The target is an HTH merR-type domain-containing protein from an unclassified Spirochaetota bacterium. Its binding site combines helical surfaces with neighbouring loops, mixing hydrophobic side chains with charged ones.

Target sequence: MELKKGEIEFLSIGDVSVQTGVKPYILRYWEKEFPFLQPLKNKAGHRLYSPRDIFIIKSIKKLLYSKGYSISGAKKVLWETLLGKRNRGIHQHLEEIKKDLQEALDIINKSLEEKSTTV

Our starting binder is a nanobody of 124 residues: QVQLQESGGGLVQAGDSLRLSCAASGRTSSLQLSGWFRQAPGKEREFVAGITWSGGYTHYADFVKGRFTISRDNVKNTVYLQMNSLKPEDTAVYYCAASDLDPFSSSGSIFYYWGQGTQVTVSS

Predicted structure:
Amino acid sequence: MELKKGEIEFLSIGDVSVQTGVKPYILRYWEKEFPFLQPLKNKAGHRLYSPRDIFIIKSIKKLLYSKGYSISGAKKVLWETLLGKRNRGIHQHLEEIKKDLQEALDIINKSLEEKSTTV
Amino acid sequence: QVQLQESGGGLVQAGDSLRLSCAASGRTSSLQLSGWFRQAPGKEREFVAGITWSGGYTHYADFVKGRFTISRDNVKNTVYLQMNSLKPEDTAVYYCAASDLDPFSSSGSIFYYWGQGTQVTVSS
Repeated sequence: MELKKGEIEFLSIGDVSVQTGVKPYILRYWEKEFPFLQPLKNKAGHRLYSPRDIFIIKSIKKLLYSKGYSISGAKKVLWETLLGKRNRGIHQHLEEIKKDLQEALDIINKSLEEKSTTV
Repeated sequence: QVQLQESGGGLVQAGDSLRLSCAASGRTSSLQLSGWFRQAPGKEREFVAGITWSGGYTHYADFVKGRFTISRDNVKNTVYLQMNSLKPEDTAVYYCAASDLDPFSSSGSIFYYWGQGTQVTVSS
């Protein structure tokens, strides 16, 4: 693996909304309900979402919209999952989201390497 | 990378209190979540309580019903579980857990850390 630590791409709330299909006001609401979703903010107060934040958002979306969990139920499942308790039906879906994010990061890093080469 | 060590377990009577500690050492600055699980003999491990390292936000399993309180000490890198009004049903091995949610720390992997467990026995 050739990926180097140190360059993290942060996305705006608008970019995250396009990428995940979750409206910005819902993303803000989820911050209130899911405390492990705490994006950084720049000096102007704009949210900066890391790949970790996107993984959490996609996981919340999956539980609420695809698996029919309530907010309370999704919170419970994510606390267990994010602390490492395996849960048969749900853990596999969250691992697929994690794998998709890793693949996206590989594409971004390859693009950055190509830009470095042309400079 | 991170080691977790529980302490504070023991044998107590119903109605007593115990305070469990979980000391974290190593590269603790990347930890995002910590919590407690428990496992009684012949049962599956179950979530007890969780806490965020940033902001100190907590979550409890329904069976806790206000009897337990999770907290953290930033200086000692230690997470606590204050257990009050203990019942025989609380008898279990209690495990500290933590996770690093930074995908870039290992190319998008989440690292999970577990302590070895501390026995809590509540007699009637």

Numbering runs sequentially along each chain, without an antibody scheme. At the outset, the binder's three variable loops, CDR1 to CDR3, and part of its framework meet the target around R52, F55 and the stretch from W79 to K85. None of these binders has been made or tested, so every structure and outcome is a prediction. Each candidate is compared with the parent sequence, meaning the best design so far.

Binder H59, in CDR2, rests against target W79. Could H59F give the binder a tighter hold on the target?

Prediction: No, a far looser hold. The candidate has no reliably modelled pose. Phenylalanine keeps a ring but lacks histidine's polar nitrogens, which suggests that aromatic character alone is not enough here. H59 stays.

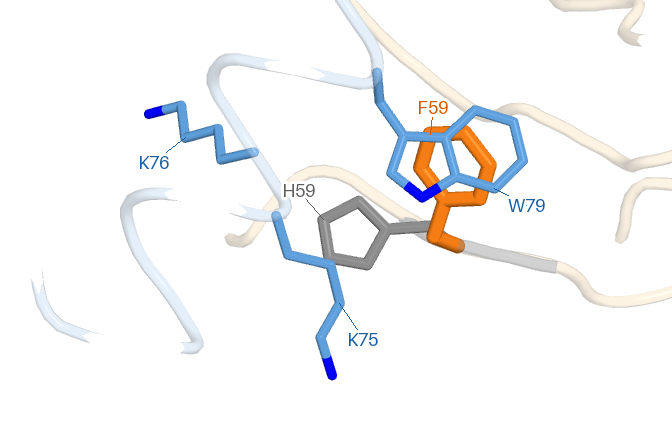
H59F is shown on the parent's pose near target K75, K76 and W79, with the old side chain gray, the new one orange and target residues blue. Only one of the repeated predictions is pictured each time, with dashes for its possible hydrogen bonds; the text counts only contacts that most of the models share.

In CDR3, binder L101 contacts target R52 and L82 and makes a backbone hydrogen bond to R52. How would you rate L101I as a modification to binding?

Prediction: Beneficial, most likely. Isoleucine keeps those interactions and adds target F55. Nearby, binder F104 gains target G6, while binder P103 eases away from target P51. Branching closer to the backbone may fit this hydrophobic patch better. L101I enters the parent sequence.

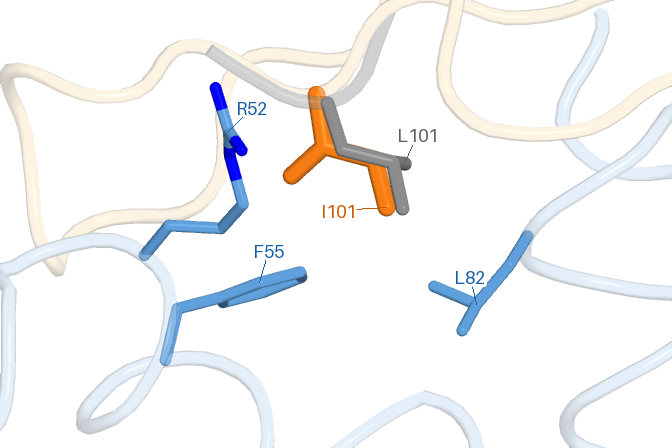
L101I is shown with target R52, F55 and L82.

Binder D102, also in CDR3, only grazes target R52. How would you characterise the binding outcome of D102N?

Prediction: Impaired binding. Asparagine finds no lasting contact, and the pose shifts. CDR2 gains contacts with target P35, Q38 and K76, but binder Q32, L33 and A97 lose their packing against target R52, L82 and L83, respectively. The negative charge may help orient the loop near the arginine even without a steady salt bridge. We keep D102.

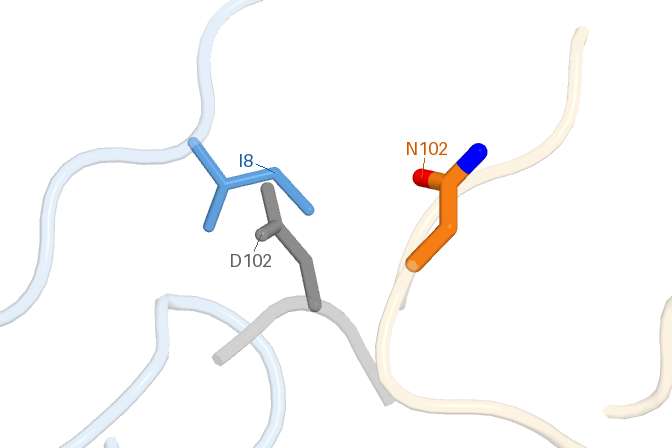
D102N is shown near target I8.

Binder Y112, in CDR3, lies against target L83 and G84 and hydrogen bonds to the backbone of target T81. Which label fits Y112S: beneficial, detrimental, or neutral?

Prediction: Detrimental, and strongly so. No dependable pose emerges. Serine retains a hydroxyl, but is probably too short to reach the same backbone or replace the ring's packing. The tyrosine remains.

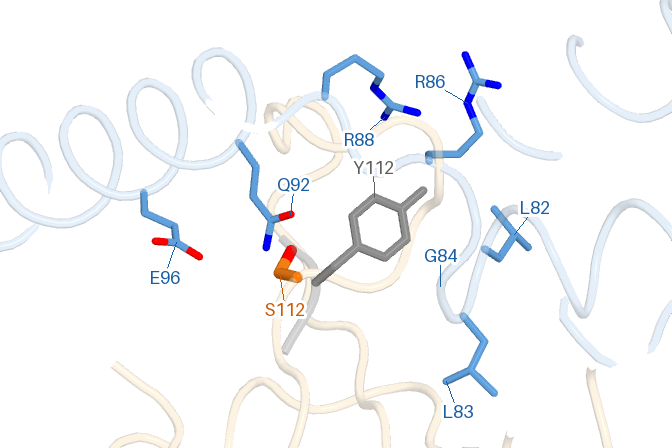
Y112S is shown on the parent's pose, with target residues including L82, L83 and G84.

Binder S106, in CDR3, sits against target P51 and I54. Does S106T raise, lower, or preserve binding to the target?

Prediction: It lowers binding sharply. Threonine keeps only a faint contact with target P51, and binder F104 loses target G6. The extra methyl group may prevent the loop from settling closely against the helix. The change is dropped.

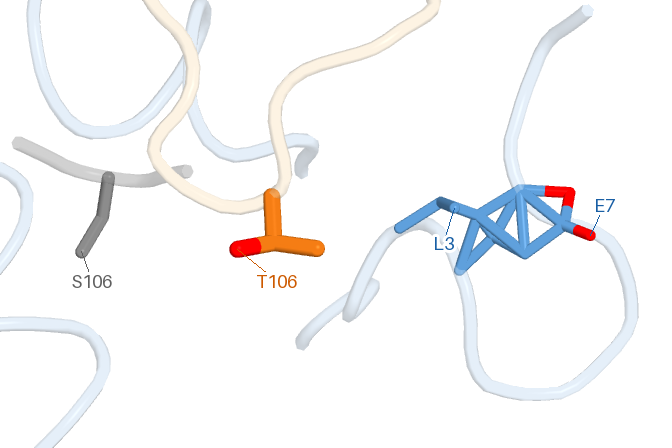
S106T is shown near target L3 and E7.

Its CDR3 neighbour, binder S105, lightly brushes target P51, R52 and F55. Could S105F tighten the binder's hold?

Prediction: No, a much looser hold. The binder cannot be placed with confidence, so there are no new contacts to interpret. One possibility is that a bulky ring cannot fit where serine does without distorting the loop. S105 stays.

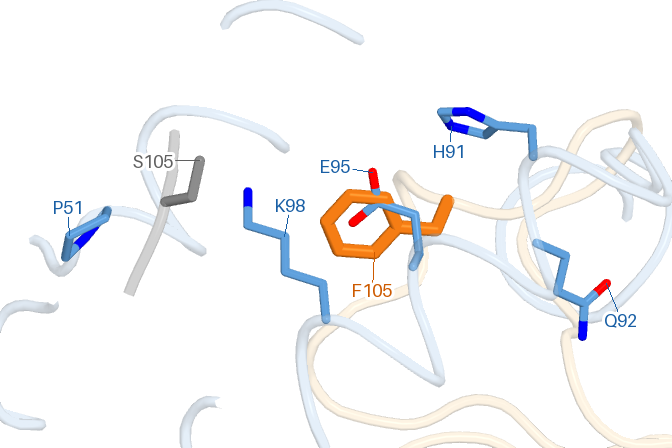
S105F is shown on the parent's pose near target P51, H91, Q92, E95 and K98.

Binder I51, in CDR2, makes only marginal contact with target W79. How would you rate the effect of I51S on binding?

Prediction: Very harmful, most likely. No trustworthy pose is found, and so slight an original contact does not explain the loss. Isoleucine here commonly faces a nanobody's core, so a small polar replacement may undermine the support for CDR2. We retain I51.

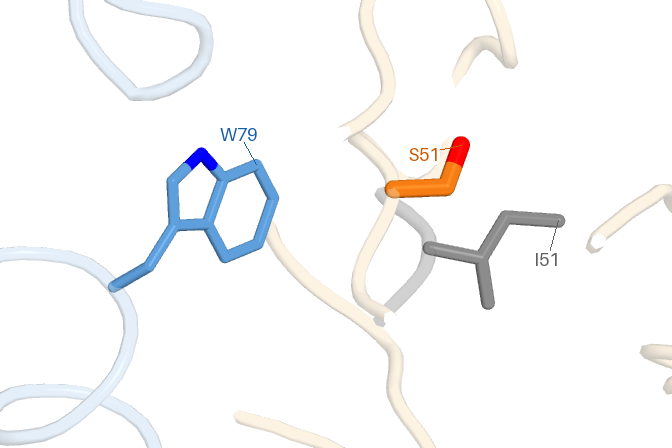
I51S is shown with target W79.

Back in CDR3, binder P103 skims target I8, P51 and R52. How would you describe the binding outcome of P103I?

Prediction: Severely impaired binding. The candidate has no convincing placement on the target. Proline restricts the backbone, and that constraint may matter more than any hydrophobic surface isoleucine offers. The parent sequence stands.

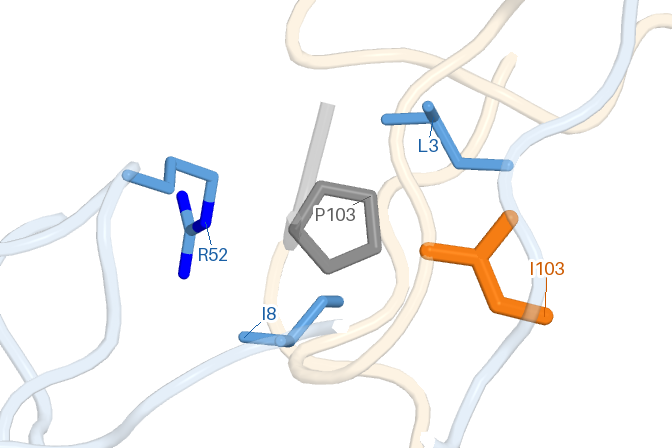
P103I is shown with target L3, I8 and R52.

Binder F104, next along CDR3, lies across the target loop residues G6, E7 and I8. Is F104P beneficial, detrimental, or neutral?

Prediction: Detrimental. Proline makes no persistent target contact, and the binder adopts a different pose. Losing the broad ring is a likely cause, and a second consecutive proline may also reshape the loop. F104 is kept.

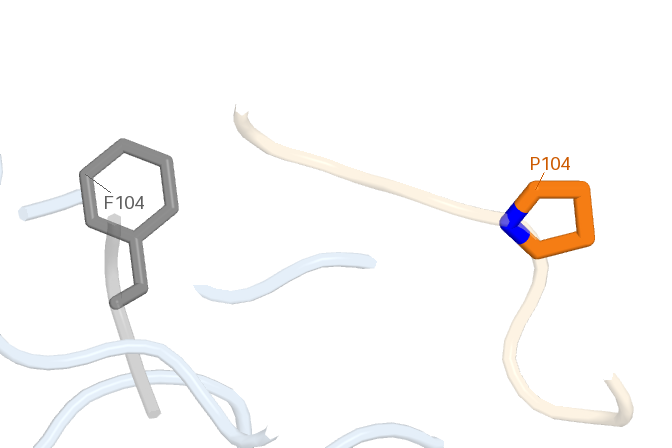
F104P is shown on the candidate's pose, with no target residue close enough to be drawn.

Binder S99, in CDR3, hydrogen bonds to the backbone of target L82 and contacts target L83. Would S99N raise, lower, or preserve binding?

Prediction: It lowers binding. Asparagine keeps the hydrogen bond but loses the L83 contact, and the pose shifts. Binder R45 and S54 gain backbone hydrogen bonds to target K85 and Q38. However, binder F37 and F47 lose target G84 and L83, and the salt bridge from binder D62 to target K76 breaks. Accommodating the longer side chain seems to displace the framework. We keep serine.

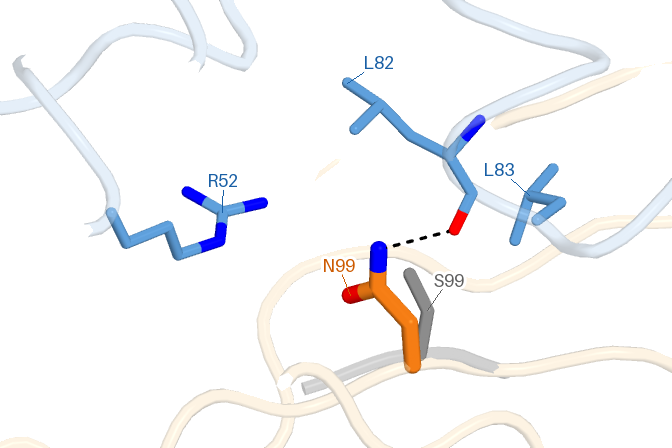
S99N is shown with target R52, L82 and L83.

In CDR1, binder Q32 both leans on target R52 and hydrogen bonds to it. Could Q32F give a tighter hold on the target?

Prediction: Yes, a tighter hold. Phenylalanine gives up the hydrogen bond, stays against target R52 and reaches target F36 and I56. Covering these hydrophobic residues probably outweighs a polar bond that must compete with water. Q32F joins L101I in the parent sequence.

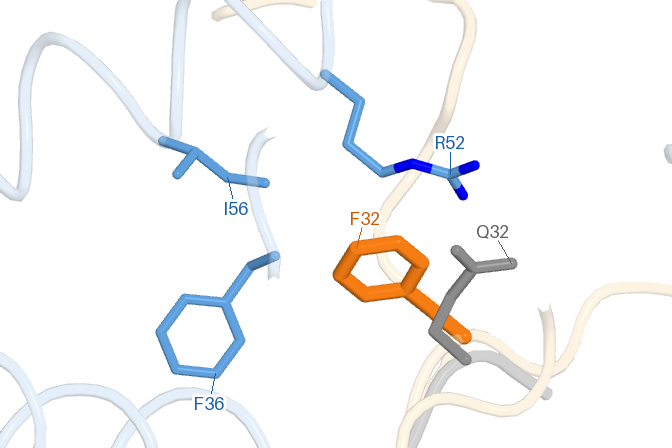
Q32F is shown with target F36, R52 and I56.

In this parent sequence, binder F104 spans target K5, G6, E7 and I8. How would you rate F104I as a modification to binding?

Prediction: Harmful, most likely. Isoleucine holds only target G6. Binder F37 trades target G84 for K85, while binder F47 and A97 both lose target L83. Taken with the proline result, this suggests that the position needs the ring's reach and flat face, beyond simple hydrophobicity. The phenylalanine stays.

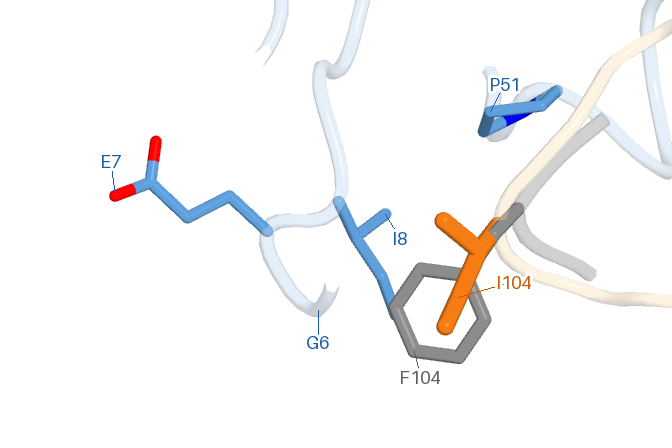
F104I is shown with target G6, E7, I8 and P51.

Binder S30, in CDR1, has no consistent contact with the target. How would you characterise binding after S30D?

Prediction: Essentially unchanged binding. Aspartate finds no steady partner either, so its charge probably faces solvent. The change is not carried forward.

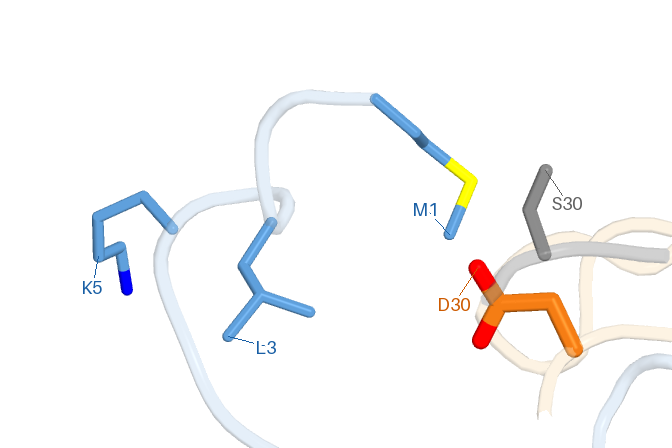
S30D is shown near target M1, L3 and K5.

Binder G50, in CDR2, has only glancing contact with target W79 and L83. Which label would you choose for G50M: beneficial, detrimental, or neutral?

Prediction: Highly detrimental. No reliable pose remains. Glycine's lack of a side chain may leave room for these large target residues, room that methionine would occupy. G50 stays.

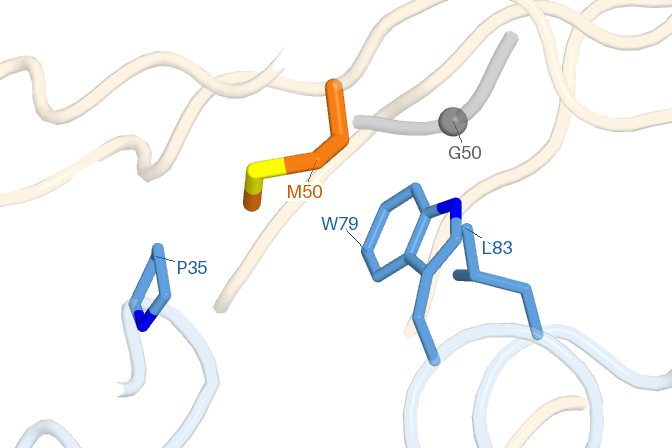
G50M is shown with target P35, W79 and L83.

Binder S29, in CDR1, lacks a regular target contact. Does S29R raise, lower, or preserve binding?

Prediction: It roughly preserves binding. Despite its length and positive charge, arginine forms no lasting interaction and presumably remains in water. The parent sequence keeps S29.

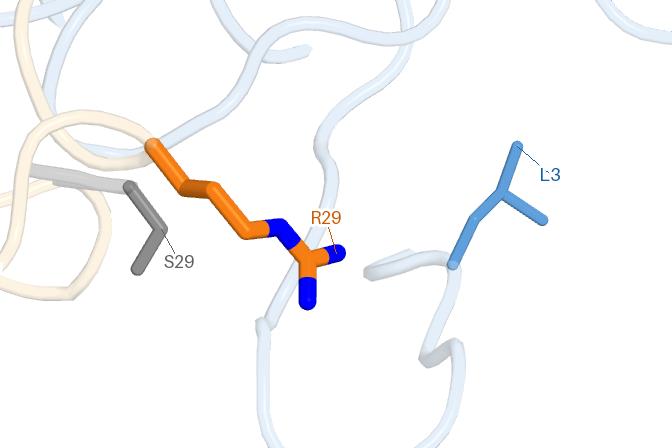
S29R is shown near target L3.

The best design overall is Q32F+L101I. It is predicted to bind far better than the starting nanobody, with moderate confidence in its modelled interface.

Final sequence: QVQLQESGGGLVQAGDSLRLSCAASGRTSSLFLSGWFRQAPGKEREFVAGITWSGGYTHYADFVKGRFTISRDNVKNTVYLQMNSLKPEDTAVYYCAASDIDPFSSSGSIFYYWGQGTQVTVSS

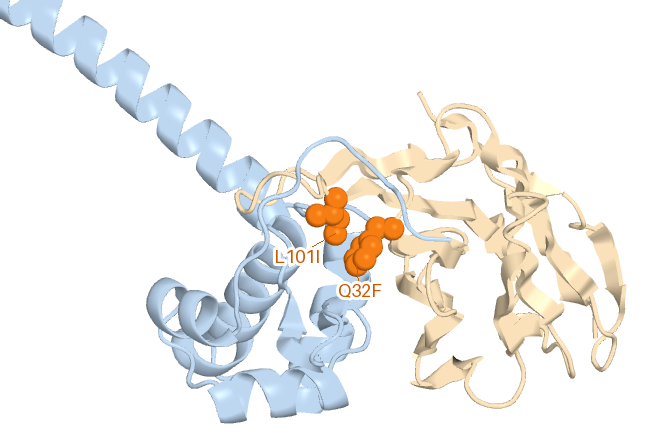
The whole final complex is shown with the target pale blue, the binder pale orange and the side chains changed by Q32F+L101I as orange spheres.

What, then, does this target want from a binder? The predictions favor hydrophobic packing around target R52, with an aromatic ring at binder position 32 reaching target F36 and I56, and isoleucine at binder position 101 reaching target F55 and L82. They also favor aromatic rings at binder F104, against the target's N-terminal loop, and binder Y112, which hydrogen bonds to the backbone of target T81. Binder L33, F37, F47 and H59 cover the target surface from W79 to G84, while binder D62 pairs with target K76.

Around these contacts, the predictions favor keeping binder G50, S99, S105 and S106 small, and retaining binder I51, D102 and P103, which may shape or orient the loops. They argue against adding bulk at the small positions, removing the rings at binder positions 104 and 112, or replacing binder H59 with phenylalanine. The charges tried at binder positions 29 and 30 bring no expected gain.